Our target is a DUF3553 domain-containing protein from a Deltaproteobacteria bacterium. The site spans several strands, a short helix and neighbouring loops, mixing acidic and hydrophobic side chains.

Here is the target: MLDRSLGGIRCLTVRRIAHHGGYLPGKLGGTIRYTTENLGRTLVRVDFDSGESLMVLPDDVILDADPEHNVGDGA

And here is our starting binder, an antibody Fv: VH: QVQLVQSGAEVKKPGSSVKVSCKASGGTFTDFRYHWVRQAPGQGLEWIGRIDPEDGDTNYNQKFKGRATITADKSTSTAYMELSSLRSEDTAVYYCARGKYSTPGFLHYWGQGTLVTVSS VL: QIQLTQSPSSLSASVGDRVTITCSASSSVRLMYWYQQKPGKAPKAWIYYTPLLESGVPSRFSGSGSGTDYTLTISSLQPEDFATYYCQQYSSGLWTFGGGTKVEIK

Modelled complex:
Amino acid sequence: MLDRSLGGIRCLTVRRIAHHGGYLPGKLGGTIRYTTENLGRTLVRVDFDSGESLMVLPDDVILDADPEHNVGDGA
Amino acid sequence: QVQLVQSGAEVKKPGSSVKVSCKASGGTFTDFRYHWVRQAPGQGLEWIGRIDPEDGDTNYNQKFKGRATITADKSTSTAYMELSSLRSEDTAVYYCARGKYSTPGFLHYWGQGTLVTVSS
Amino acid sequence: QIQLTQSPSSLSASVGDRVTITCSASSSVRLMYWYQQKPGKAPKAWIYYTPLLESGVPSRFSGSGSGTDYTLTISSLQPEDFATYYCQQYSSGLWTFGGGTKVEIK
Repeated sequence: MLDRSLGGIRCLTVRRIAHHGGYLPGKLGGTIRYTTENLGRTLVRVDFDSGESLMVLPDDVILDADPEHNVGDGA
Repeated sequence: QVQLVQSGAEVKKPGSSVKVSCKASGGTFTDFRYHWVRQAPGQGLEWIGRIDPEDGDTNYNQKFKGRATITADKSTSTAYMELSSLRSEDTAVYYCARGKYSTPGFLHYWGQGTLVTVSS
Repeated sequence: QIQLTQSPSSLSASVGDRVTITCSASSSVRLMYWYQQKPGKAPKAWIYYTPLLESGVPSRFSGSGSGTDYTLTISSLQPEDFATYYCQQYSSGLWTFGGGTKVEIK
């Protein structure tokens, strides 16, 4: 079942994220489409500004980034 | 595991100052922001301010500007909050808190709290 | 600066009841966060990014809302849910807490 309560919320990648088609860079913007539960885990569907539409974990993205805080520099 | 260990309870007279410490472990101290939140007896939570230890940047609840000073010591991984010109209404439990790297707006980890009692 | 008003300030309900707590913001916010606090203890991180449950939070809890109106719902109240619940928002470099809602079990 899809939950759309975060639909339209902007997010940024926390760090470089590997996926089967390559990598997403850190601080890459995206728009959340929905969340879902799969095998007891929450997954987030994101349409990234680079063009990919991927499922990520909640910890892969930041929805509440402070504009003055460096996102994607750690880890 | 993240731990925030605060200094012990204090009893203060009106007009004096108090400085509470919060020693952090579990992660790189300078990667996170540290917050101070207080709770008067029987009352709700009140955000005081926060510090980014990397560059010393602070932001405060306007109610506490001029009285609260938040600092951090990188060498000891310790955040501090000093409150001056104490009054009886400053009697509260003072908490330090830190978020996860990926959700900086949410306070996942809390210290045990420090009771500050202000009485004449 | 944004103010959060929680309603009700306290409530008493029976085990098994559906409980709904509201949090109203003085102007629009993007996301809402919730904490559970039991007497004598620090608050616990409970719900984040509006609907997401912190690890270990039972599935009977849910969060929802947008704009100025947000809710925390307990679908079937249990004895261990006796606590005070706080909403919190973050915007423009400022953190603001609601006044809290105390949930008592009859």

Every effect on binding here comes from predicted structures, with nothing measured in a laboratory. Numbering runs sequentially along each chain, and residues named without a heavy-chain or light-chain label are the target's. Each variant is compared with its parent, the best design so far.

## Heavy-chain D52V and G105N

Heavy-chain Asp52 grazes His69, while the backbone of heavy-chain Gly105 hydrogen-bonds to Asp64. After D52V and G105N, the binder is predicted to hold the target more tightly, so we keep both. The valine rests against His69, and the asparagine bonds to Asp64's backbone. Either contact could explain the gain.

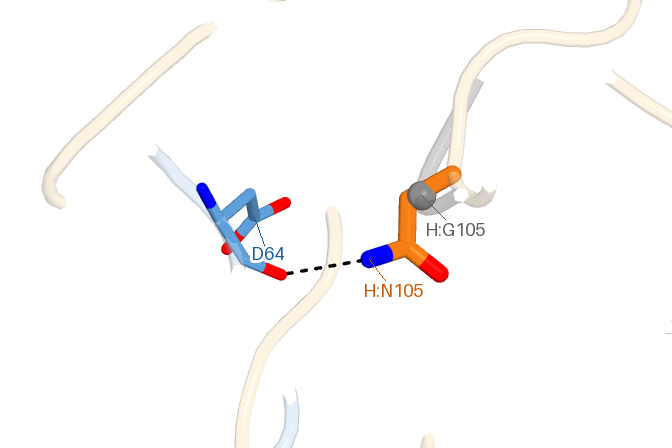
Heavy-chain G105N beside Asp64, with the old residue gray, the new one orange and the target blue. Dashes in these pictures mark polar contacts in a single prediction; some don't hold up in repeat predictions, and the text doesn't count them.

## Heavy-chain R50Y and light-chain Y90I

Heavy-chain Arg50 brushes Asp66 and His69, and light-chain Tyr90 hydrogen-bonds to Asp66. Our model suggests that R50Y with Y90I severely hinders recognition. No reliable pose emerges, so we can only suspect that Asp66 misses its polar partners.

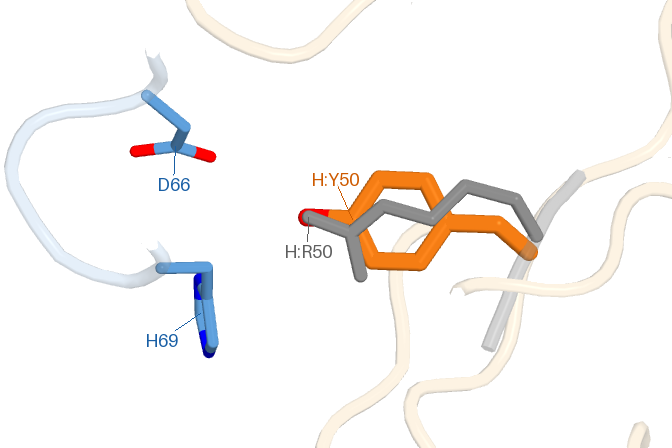
Heavy-chain R50Y, overlaid on the parent's pose near Asp66 and His69.

## Heavy-chain S102P and light-chain Y90W

Heavy-chain Ser102 hydrogen-bonds to Asp59, as light-chain Tyr90 does to Asp66. The predicted effect of S102P and Y90W on binding is negative. Proline lies against Val14 and Asp59, and tryptophan against Asp64 and Asp66. Packing seems a poor substitute for hydroxyls that bond to carboxylates.

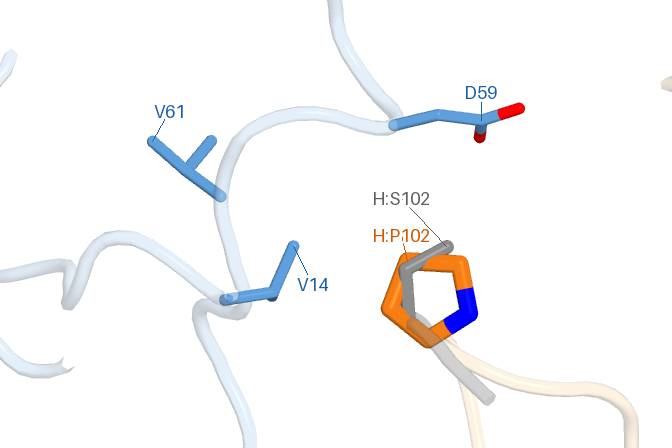
Heavy-chain S102P with Val14, Asp59 and Val61.

## Light-chain P51G and L52I

Light-chain Pro51 touches Leu6, and light-chain Leu52 touches Pro58. With P51G and L52I in place, computed binding falls. Isoleucine keeps Pro58 and adds Thr42, but glycine gives up Leu6 and may also loosen the loop.

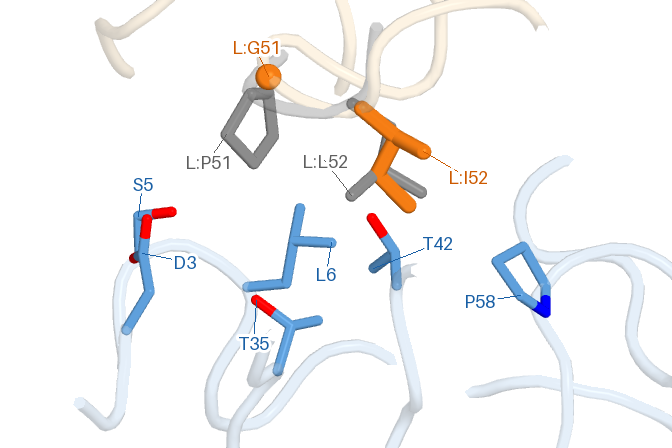
Light-chain P51G and L52I near Leu6, Thr42 and Pro58.

## Heavy-chain V52D and Y101L

Heavy-chain Val52 sits against His69, and heavy-chain Tyr101 against Val71 and Gly72. Make V52D and Y101L, and predicted binding deteriorates. The restored aspartate finds no lasting partner, leucine only skims Val14 and Ile62, and heavy-chain Arg33 loses its salt bridge to Asp66. Lost packing at either position could be responsible.

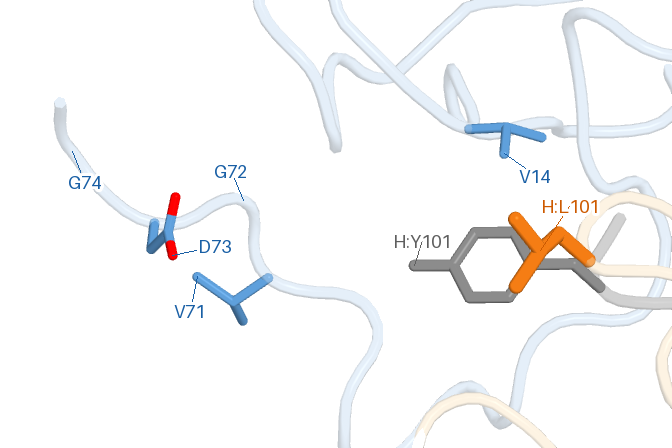
Heavy-chain Y101L near Val14, Val71 and Gly72.

## Heavy-chain T103R and light-chain R30K

Our parent still carries only D52V and G105N. Heavy-chain Thr103 has no stable contact, and light-chain Arg30 bonds to Leu63's backbone. After T103R and R30K, the modelled grip is tighter, and this becomes the parent. Arginine forms a salt bridge with Asp59, while lysine forms one with Asp64 and touches Ile9. Pairing these acids with positive charges probably helps, though we cannot divide the credit.

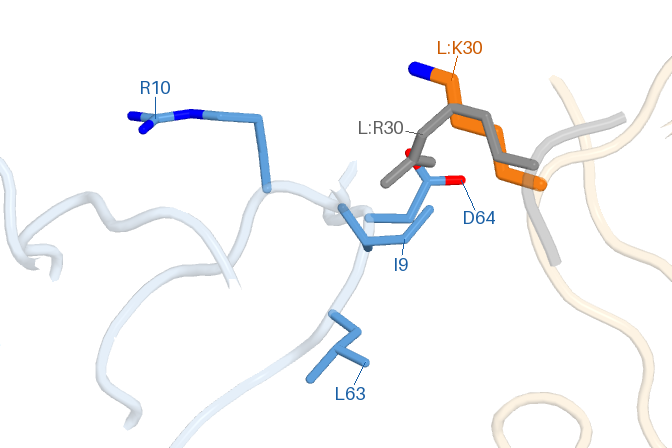
Light-chain R30K with Ile9, Leu63 and Asp64.

## Heavy-chain R33K and R103K

In this parent, heavy-chain Arg33 has no consistent partner, and heavy-chain Arg103 pairs with Asp59. Our model suggests that R33K with R103K hinders recognition. The lysines bridge to Asp66 and Asp59 respectively, but light-chain Lys30 lets go of Asp64. That loss may matter, although the contacts don't clearly explain the result.

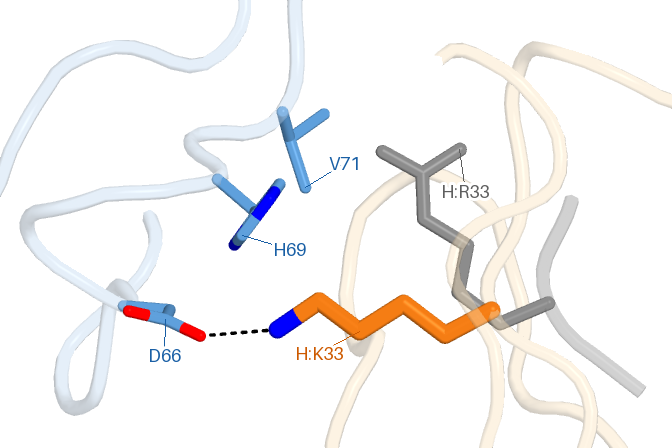
Heavy-chain R33K near Asp66, His69 and Val71.

## Heavy-chain R103E and P104F

Beside the bridge from heavy-chain Arg103 to Asp59, heavy-chain Pro104 nestles against Ile62 and Val71. The computed effect of R103E and P104F is strongly negative. The binder shifts, both new residues touch Ile62, and heavy-chain Ser102 loses Asp59. Glutamate is plausibly repelled by Asp59, and the bulky phenylalanine may reshape the loop.

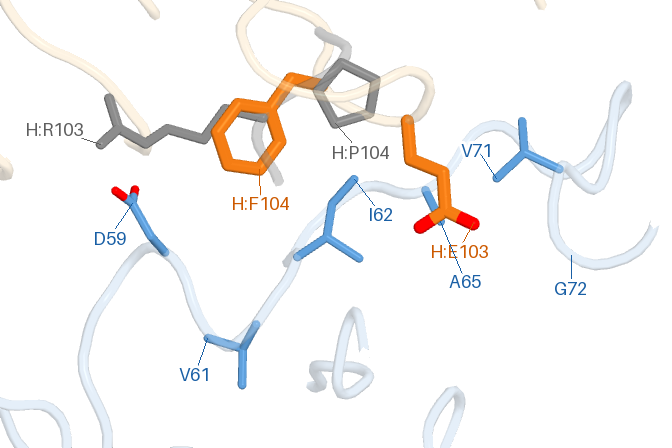
Heavy-chain R103E and P104F near Asp59 and Ile62, with the parent overlaid on the variant's pose.

## Heavy-chain R33F and light-chain Y49V

Heavy-chain Arg33 is unengaged, while light-chain Tyr49 lies against Leu63 and bonds to its backbone. With R33F and Y49V in place, predicted binding falls sharply. The model cannot place the binder with confidence. Valine's inability to make that hydrogen bond is one possible cause.

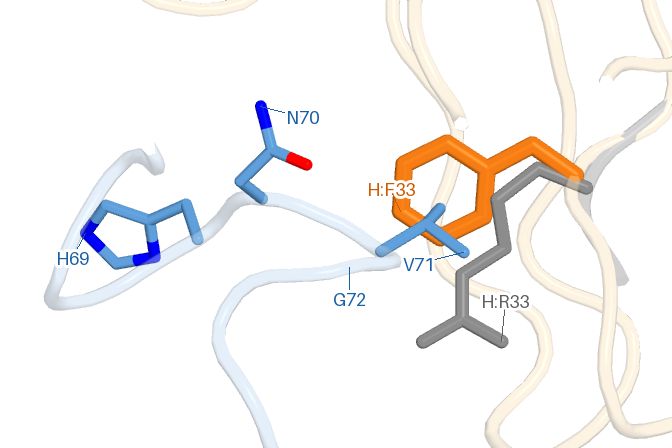
Heavy-chain R33F, overlaid on the parent's pose near His69 and Val71.

## Heavy-chain R33F and R103K

Now the same change at heavy-chain Arg33 accompanies one at heavy-chain Arg103, the partner of Asp59. With R33F and R103K, expected binding deteriorates versus the parent. Phenylalanine meets His69 and lysine keeps the Asp59 bridge, but light-chain Lys30 again loses Asp64. This milder decline suggests that light-chain Y49V contributed to the previous collapse.

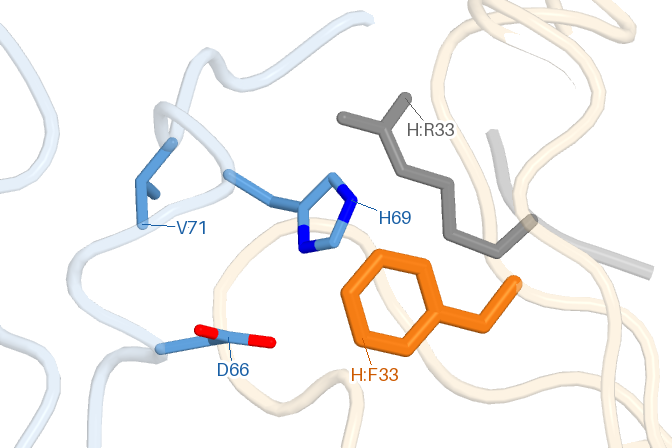
Heavy-chain R33F with Asp66, His69 and Val71.

## Heavy-chain R33I and light-chain Y90G

Here the unpaired heavy-chain Arg33 changes alongside light-chain Tyr90, which touches and hydrogen-bonds to Asp66. After R33I and Y90G, the binder is predicted to hold on far more loosely. Isoleucine reaches Glu68, glycine scarcely meets Pro67, and the binder moves, losing bonds to Leu63 and Asp64. Removing the tyrosine may take away an anchor.

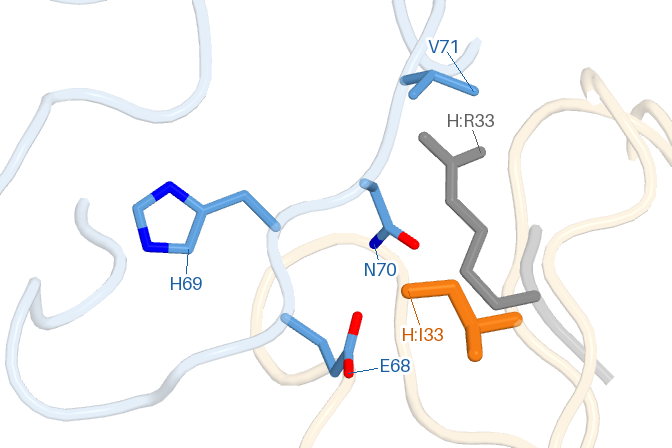
Heavy-chain R33I near Glu68 and His69.

## Heavy-chain P104I and N105G

Heavy-chain Pro104 contacts Ile62 and Val71, while heavy-chain Asn105 now has no regular partner. Our model suggests that P104I with N105G greatly hinders recognition, leaving no trustworthy pose to inspect. Since the starting design docks with that glycine, losing proline's rigidity is the likelier cause.

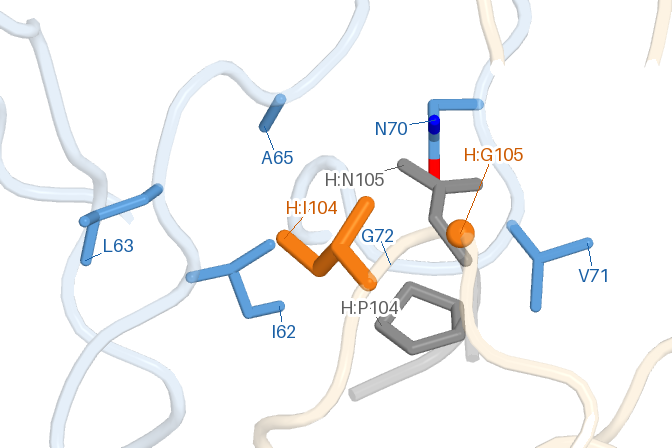
Heavy-chain P104I and N105G, overlaid on the parent's pose near Ile62 and Val71.

## Heavy-chain D57K and light-chain P51K

Heavy-chain Asp57 makes no persistent contact, and light-chain Pro51 rests on Leu6. The predicted effect of D57K and P51K is positive, so both go forward. Light-chain Lys51 keeps Leu6, forms a salt bridge with Asp3 and hydrogen-bonds to Thr35. Elsewhere, heavy-chain Arg50 gains a bridge to Asp66. Heavy-chain Lys57 stays unengaged, but its charge may still suit this acidic site.

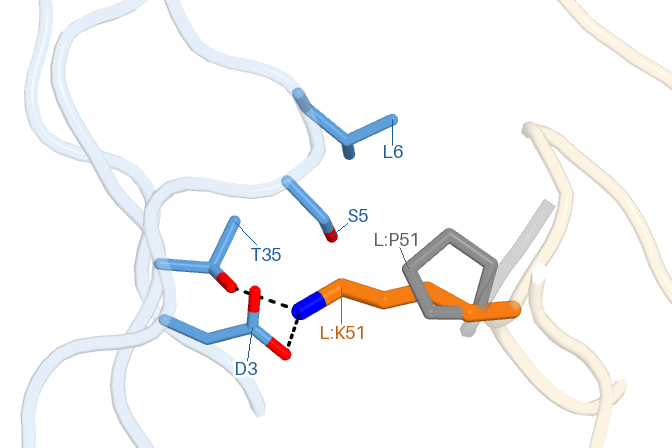
Light-chain P51K with Asp3, Leu6 and Thr35.

## Heavy-chain Y101S and light-chain L52T

Heavy-chain Tyr101 covers Val14 and Gly72, bonding to the latter's backbone, and light-chain Leu52 covers Thr42 and Pro58. With Y101S and L52T in place, modelled binding falls steeply. Serine hardly reaches Val14 and Ile62, and threonine holds nothing steadily. Both look too small and polar for these patches.

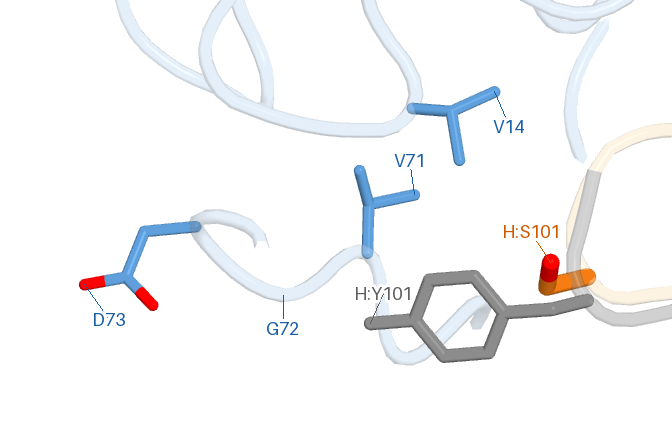
Heavy-chain Y101S near Val14, Val71 and Gly72.

## Heavy-chain R103N and light-chain L31M

Heavy-chain Arg103 bridges to Asp59, and light-chain Leu31 sits against Ile9 and Leu63. Make R103N and L31M, and predicted binding deteriorates badly. Methionine keeps both contacts and adds Asp64, but asparagine loses Asp59, the pose changes, and heavy-chain Arg50 parts from Asp66. The missing charge is the more obvious suspect.

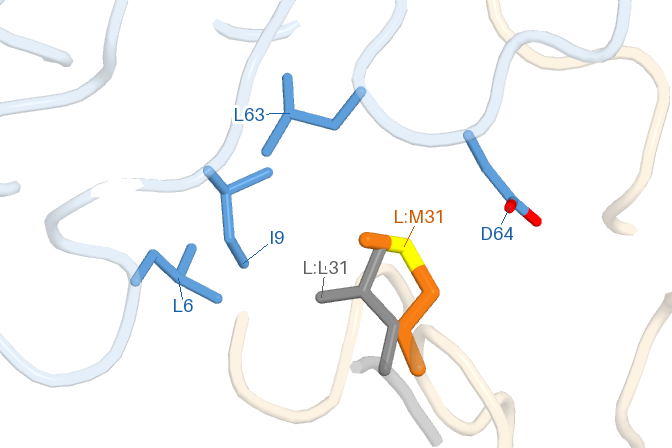
Light-chain L31M with Ile9, Leu63 and Asp64.

## Heavy-chain S102N and light-chain Y49T

Heavy-chain Ser102 touches Val14 and bonds to Asp59, while light-chain Tyr49 bonds to Leu63's backbone. After S102N and Y49T, the expected hold is much looser than the parent's. Asparagine still bonds to Asp59, but threonine touches only Leu6, probably being too short to reach Leu63.

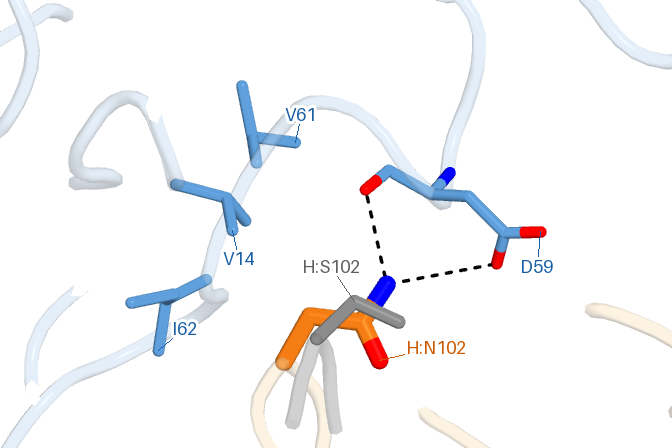
Heavy-chain S102N near Val14 and Asp59.

## What this target wants

The best design carries heavy-chain D52V, D57K, T103R and G105N with light-chain R30K and P51K. It is predicted to bind far better than the start, through a confidently modelled interface.

Here is its sequence: VH: QVQLVQSGAEVKKPGSSVKVSCKASGGTFTDFRYHWVRQAPGQGLEWIGRIVPEDGKTNYNQKFKGRATITADKSTSTAYMELSSLRSEDTAVYYCARGKYSRPNFLHYWGQGTLVTVSS VL: QIQLTQSPSSLSASVGDRVTITCSASSSVKLMYWYQQKPGKAPKAWIYYTKLLESGVPSRFSGSGSGTDYTLTISSLQPEDFATYYCQQYSSGLWTFGGGTKVEIK

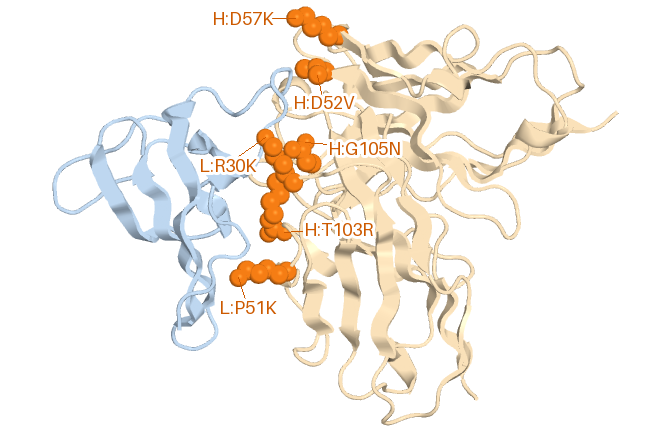
The final complex, with the target pale blue, the binder pale orange and changed side chains as orange spheres.

Because the changes come in pairs, lessons about single positions are inferences. The predictions favor positive side chains facing the target's acids: light-chain Lys51 at Asp3, heavy-chain Arg103 at Asp59, light-chain Lys30 at Asp64, and heavy-chain Arg33 and Arg50 at Asp66.

They also favor tyrosines that both pack and bond to the target's backbone: heavy-chain Tyr101 at Gly72, light-chain Tyr49 at Leu63, and light-chain Tyr90 at Asp64 and Asp66. Around these, they prefer the small hydroxyl of heavy-chain Ser102 at Asp59, rigid heavy-chain Pro104 on Ile62, light-chain Leu31 on Ile9 and Leu63, and light-chain Leu52 on Pro58.

They argue against shrinking those tyrosines, trading hydrogen bonds for packing alone, assuming lysine can always replace arginine, or removing the positive charge opposite Asp59.